Engineer: The target is a HicA family toxin from a type II toxin-antitoxin system of Microcystis aeruginosa, and the binder is a 78-residue minibinder.

Target: MHECLSNQEINFARLLNAFEKAGFRITRQRKHITMTNGEQTITIPRANPVNAYTMAGIVKEAGLTIEEFLELL

Starting binder: DKKYEKKLKKLIKKYMKKIKKGKGKKDLEKYIDKKINDFVDEAEELNKDIPDPYKRHKMVTKAERELDKKTDEWLKEN

Backbone model:
Amino acid sequence: MHECLSNQEINFARLLNAFEKAGFRITRQRKHITMTNGEQTITIPRANPVNAYTMAGIVKEAGLTIEEFLELL
Amino acid sequence: DKKYEKKLKKLIKKYMKKIKKGKGKKDLEKYIDKKINDFVDEAEELNKDIPDPYKRHKMVTKAERELDKKTDEWLKEN
């Protein structure tokens, strides 16, 4: 179901905001941004836009469905 | 896959040596941040031929986390 993500140009800042709404907090900021919610740790590339397949994989690593993630954008 | 993993393990060792050379520097944190950013750039270049973008990202970030862990362990001892 990457088609919904492929139709949007989503940069890393929007990803960060969405994951913060999901309860994640930034733990490290370098070329990649590492976030955790205490159970899962995800890493977000600094890109504009973020590749849709990469984004979908990160969303699933965070424990969200694509639909849940889209509601947080 | 195993080809890229072997190269990334060698790169981790290379950058651990570089990081340890910073021992005693006035601003070690900035030195380490730069070295880890350089590692990420080189790791991304090594993996650029992997066609799956998520696999590329995951392999690089797994290696970055390993380097972070080794660096943190070294910092606890120094």

Where do they meet?

Analyst: Binder helices 2 and 3 face a basic patch of target R28, R30 and K31, next to H32. Helix 3 also covers the target's T41 to P45 strand and its helical residues T54, G57, I58 and E61. All structures and outcomes here are computed rather than measured, so real binding may differ.

Engineer: Is I36V predicted to strengthen or weaken binding?

Analyst: Predicted to strengthen it, so this candidate becomes the parent sequence, the base for further edits. Both side chains rest against target R30 from helix 2. Valine is smaller and may fit more easily, though the contact is unchanged.

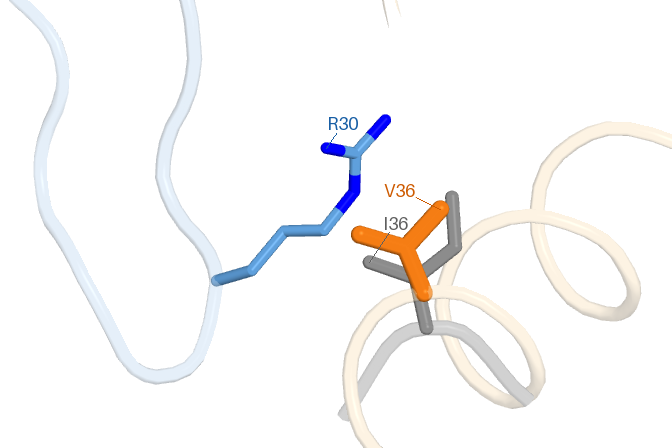
I36V beside target R30, with the old side chain gray, the new one orange and target residues blue. These views use one predicted model apiece and draw its polar contacts as dashes; some don't hold up in repeat predictions, and the text doesn't count them.

Engineer: If N37E/V40F/E64L were built, would it beat the parent sequence?

Analyst: Probably not; it is predicted to fall far short. In the parent, binder N37 hydrogen-bonds to the target's K31 backbone, while binder V40 grazes target H32 and binder E64 hydrogen-bonds to it. The candidate has no reliable placement. Lost hydrogen bonds or a crowding phenylalanine could be responsible.

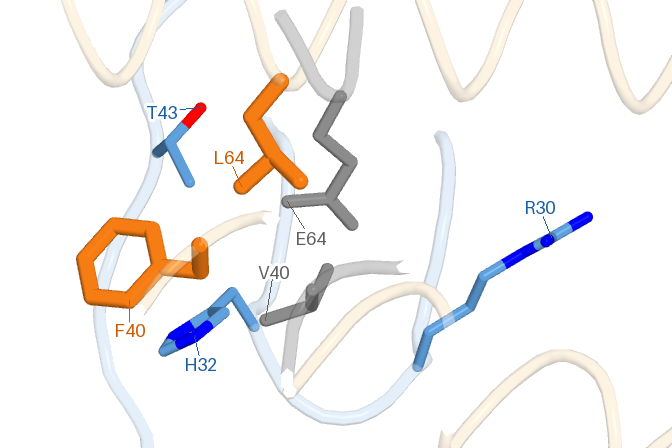
E64L and V40F with target R30, H32 and T43.

Engineer: Which direction does affinity move with E44D/Y54N/D68Y?

Analyst: Sharply downward in the prediction, with no convincing bound arrangement. The parent's E44 hydrogen-bonds to target H32, its Y54 lies against target T54, G57 and E61, and its D68 forms salt bridges with target R28 and R30. Losing reach, an aromatic surface and a complementary charge together is plausibly too much.

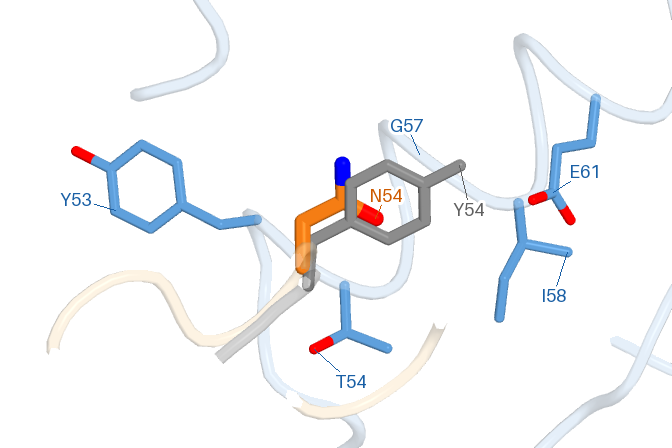
Y54N with target Y53, T54, G57, I58 and E61.

Engineer: Is N37E/P53T/E64S a stronger binder than the parent sequence?

Analyst: No, it is predicted to be much weaker, and its position is uncertain. It again replaces the hydrogen-bond partners of target K31 and H32. It also removes binder P53, which touches target N51 and hydrogen-bonds through its backbone to target T54. Proline's rigidity may help there, but no edit is isolated.

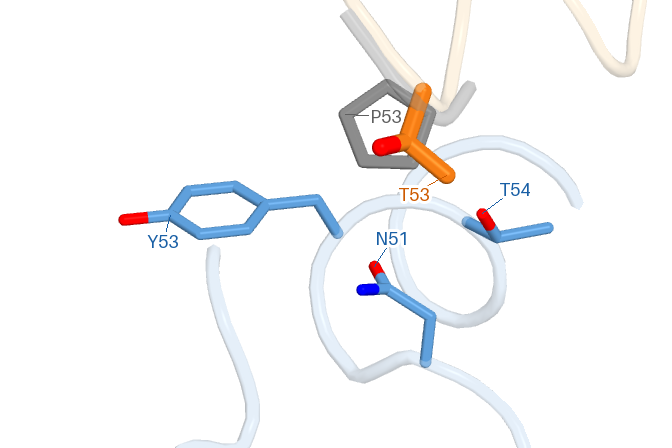
P53T, laid onto the parent's pose, with target N51, Y53 and T54.

Engineer: How's binding affected by V36R?

Analyst: Very negatively, as modelled. Binder V36 sits against target R30, whereas the arginine candidate finds no dependable fit. A long, positive side chain probably crowds and repels that target arginine.

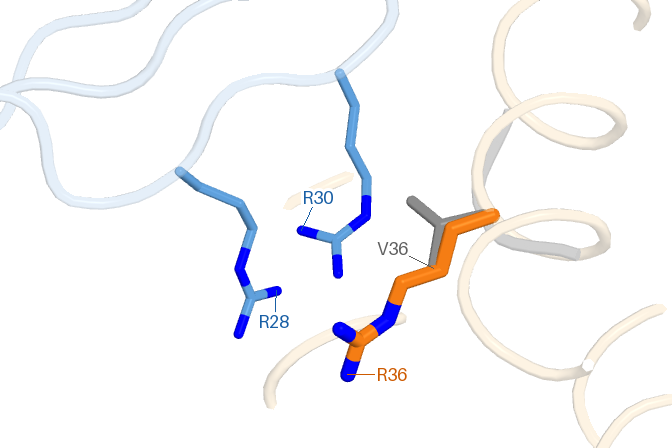
V36R with target R28 and R30.

Engineer: Is K20I/V40I/A63G expected to strengthen or weaken binding?

Analyst: Expected to strengthen it, and it becomes the parent. Binder V40 only brushes target H32, while the larger I40 meets both K31 and H32. Binder R65 gains a hydrogen bond to the target's T41 backbone, though binder E44 and T61 lose their contacts with target H32. Fuller packing may explain the gain, but K20I and A63G, without steady target contacts, could contribute.

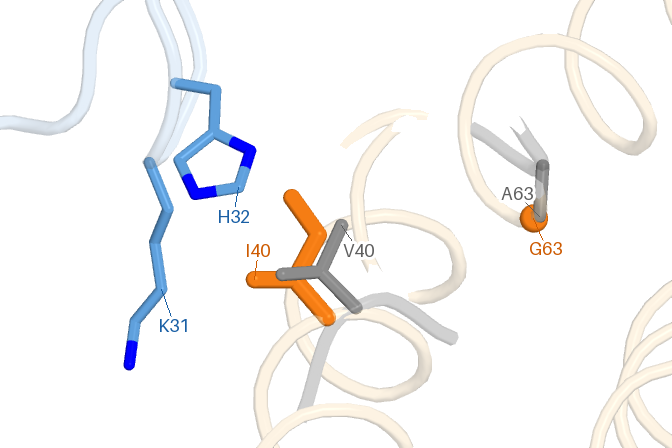
V40I and A63G with target K31 and H32.

Engineer: Would D33N/P53G/H57Q, once built, outperform the parent?

Analyst: Probably not; predicted binding is far weaker. Binder N33 has a hydrogen bond to target R30 in place of a salt bridge, and binder G53 loses proline's contacts. Binder Q57 still touches target P45 and hydrogen-bonds to target T54, but gives up histidine's contacts with the target's T43 backbone and I58. Binder Y54 also lets go of target E61. New contacts elsewhere apparently cannot compensate.

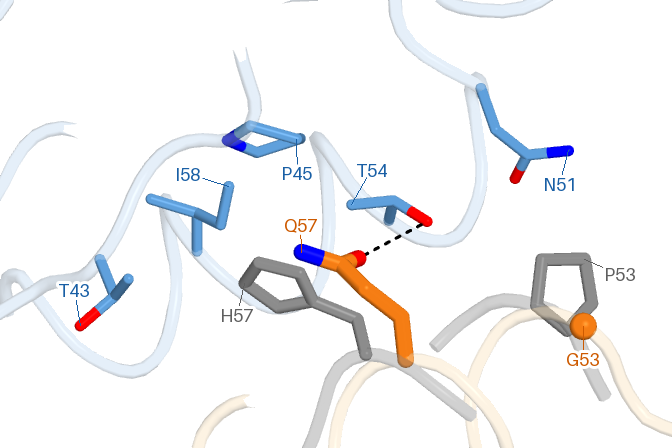
H57Q and P53G with target T43, P45, N51, T54 and I58.

Engineer: Which way does affinity go with V36I/K58R/T61I?

Analyst: Downward, as computed. Binder positions 36 and 61 still touch target R30 and T43 respectively, and position 58 keeps its salt bridge to target E61. Binder R65 stops packing against target T41. Undoing the favorable I36V is a likely contributor, although the other larger side chains may matter.

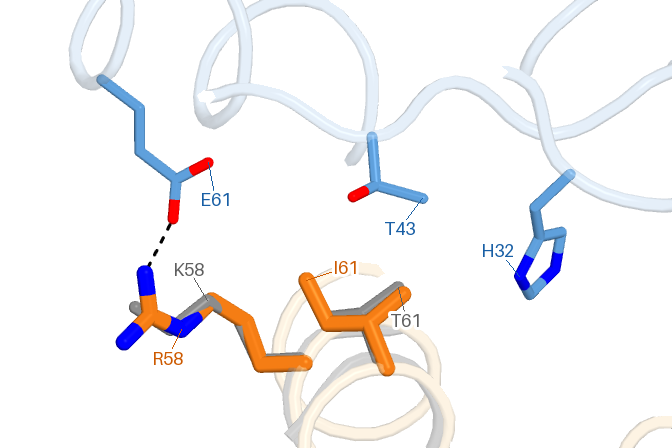
T61I and K58R with target H32, T43 and E61.

Engineer: Does L46I make a stronger binder than the parent?

Analyst: No, the two are predicted to be equivalent, so the parent stays. Neither of these similar side chains in helix 2 has lasting contact with the target.

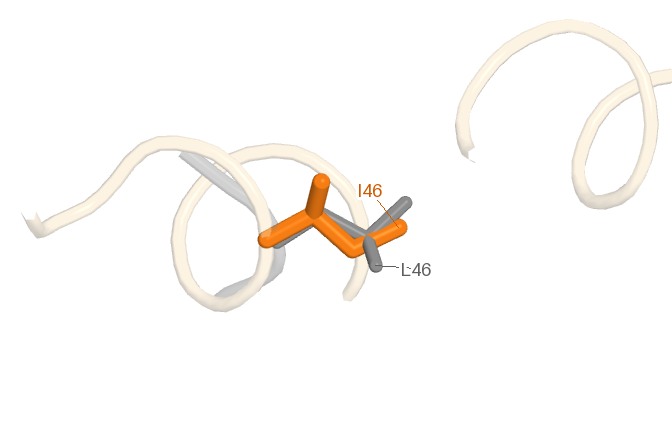
L46I, with no target residue close enough to draw.

Engineer: How's binding affected by I12V?

Analyst: It isn't, really, in the prediction, and the edit is left behind. This helix 1 position has no steady target contact either way. Binder R65 loses its packing against target T41 at no evident cost.

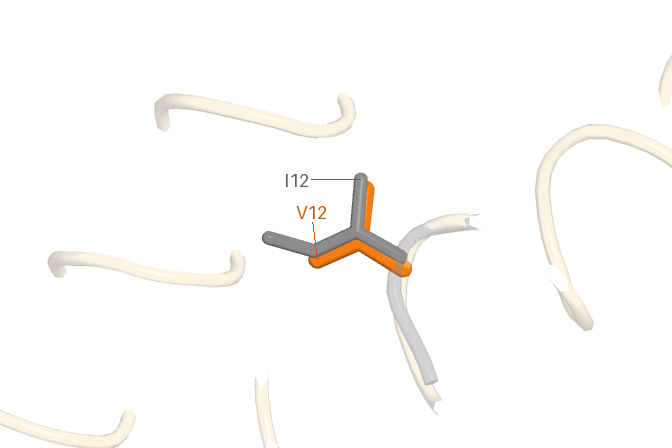
I12V, with no target residue near enough to show.

Engineer: Should we expect T61V to strengthen or weaken binding?

Analyst: It is predicted to strengthen it and is carried forward. Valine keeps threonine's contact with target T43, and binder Y54 gains a hydrogen bond to the target's G57 backbone. Swapping a hydroxyl for a methyl preserves the branched shape, suggesting that this spot on helix 3 suits a compact nonpolar group.

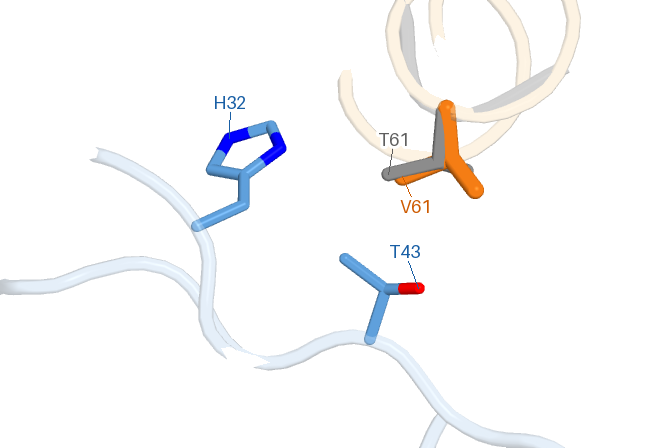
T61V with target H32 and T43.

Engineer: Assuming N37H/I40D/E64R were built, would it beat the parent sequence?

Analyst: Probably not; it is predicted to trail badly, with no trustworthy docking. The parent's N37, I40 and E64 hold target K31 and H32 through hydrogen bonds and packing. Aspartate puts charge in a packing position, and arginine reverses a charge near the basic patch; either could disrupt that grip, as could the bulkier histidine.

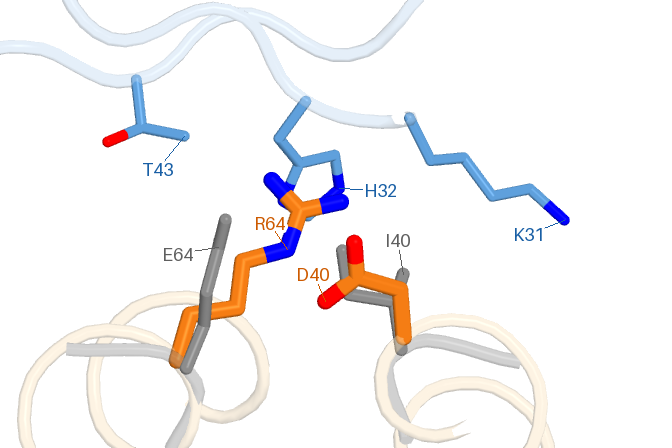
E64R and I40D, laid onto the parent's pose, with target K31, H32 and T43.

Engineer: Where does affinity move with I12V/A43G/N47V?

Analyst: Upward in the prediction, giving a new parent. None of these positions steadily touches the target before or after, though binder P53 gains contact with target Y53. I12V alone is neutral in an earlier parent, which hints at the helix 2 edits or the combination. The mechanism is unclear.

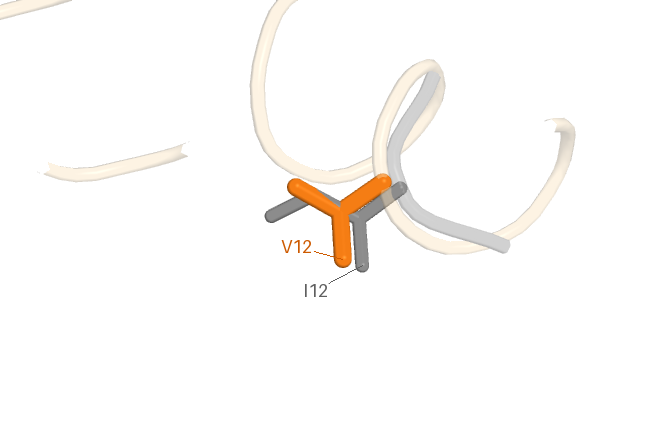
I12V, with no target residue within drawing range.

Engineer: Is D52N/E66K/D72K a stronger binder than that parent?

Analyst: No, it is modelled as about equal and is not kept. Binder positions 52 and 66 have no stable target contacts, while D72K removes a salt bridge to target R28. That bridge may be dispensable because binder D68 also pairs with that arginine.

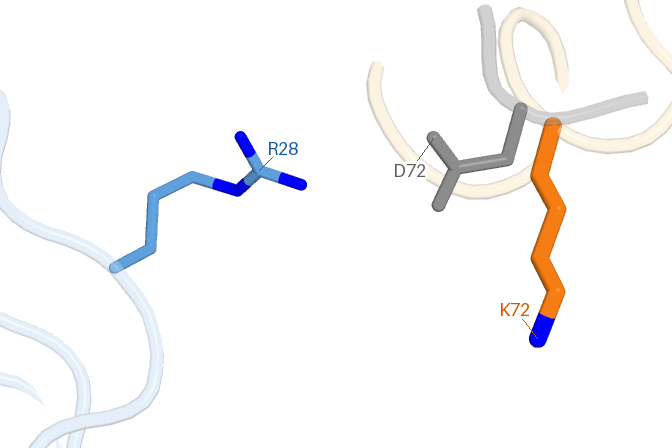
D72K with target R28.

Engineer: How does binding respond to M16F/L28I/N78Q?

Analyst: Positively, by prediction, and this candidate becomes the parent. The edits lie in helix 1, helix 2 and the binder's tail, all without persistent target contacts. Better internal packing is conceivable, but the interface doesn't explain the gain.

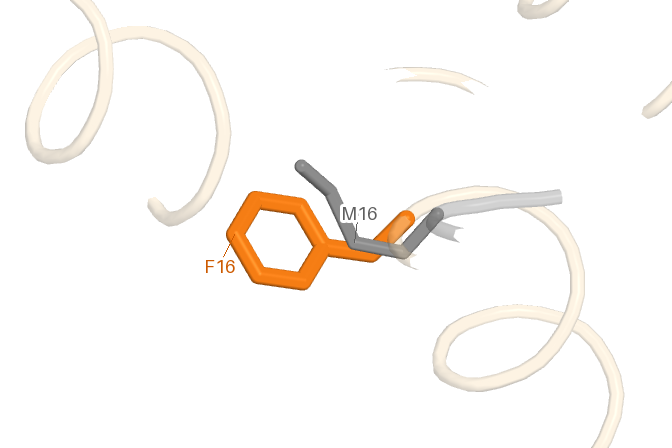
M16F, with no target residue close enough to appear.

Engineer: Is Y54W/H57F/K70E predicted to strengthen or weaken binding?

Analyst: Neither; predicted binding stays about the same, and the parent stands. Binder W54 adds contact with target I58 but loses the hydrogen bond to target E61. Binder F57 adds target H32 and I44 but loses the bond to the target's T43 backbone. Binder position 70 makes no steady contact. Broader packing may offset the lost hydrogen bonds.

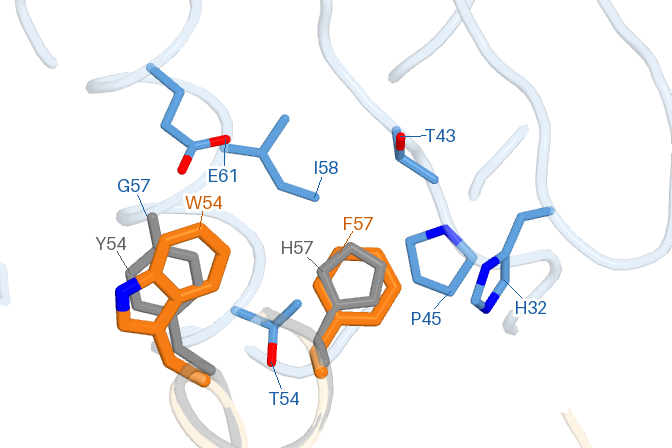
H57F and Y54W with target H32, T43, P45, T54, G57, I58 and E61.

Engineer: Which design is best overall?

Analyst: The one combining I36V, K20I/V40I/A63G, T61V, I12V/A43G/N47V and M16F/L28I/N78Q. It is predicted to bind far better than the start, with a confidently modelled interface.

Final binder: DKKYEKKLKKLVKKYFKKIIKGKGKKDIEKYIDKKVNDFIDEGEELVKDIPDPYKRHKMVVKGERELDKKTDEWLKEQ

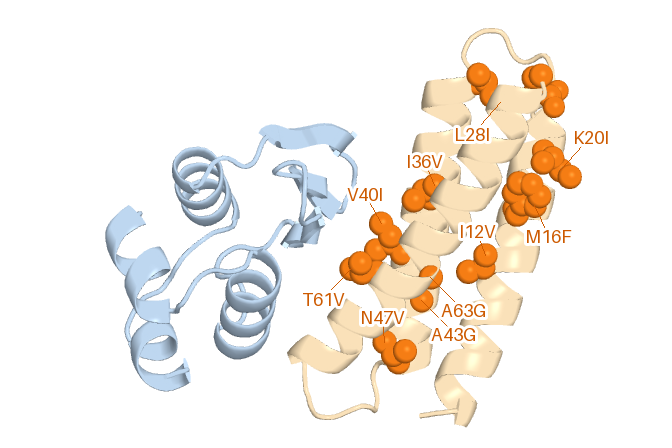
The final complex, with the target pale blue, the binder pale orange and side chains that differ from the start as orange spheres.

Engineer: What does this target want from a binder?

Analyst: The predictions favor acidic binder residues D33, D41 and D68 facing the basic patch, with binder N37 and E64 hydrogen-bonding to the target's K31 backbone and H32. They favor modest nonpolar side chains at binder V36, I40 and V61. Along helix 3, they support keeping P53, R65 against the target strand, and rings at 54 and 57, where tryptophan and phenylalanine together look tolerable.

They disfavor arginine at binder position 36, and combinations that strip those rings or replace the partners of target K31 and H32. Most of this evidence comes from grouped edits, so the individual preferences are clearest for valine at binder positions 36 and 61.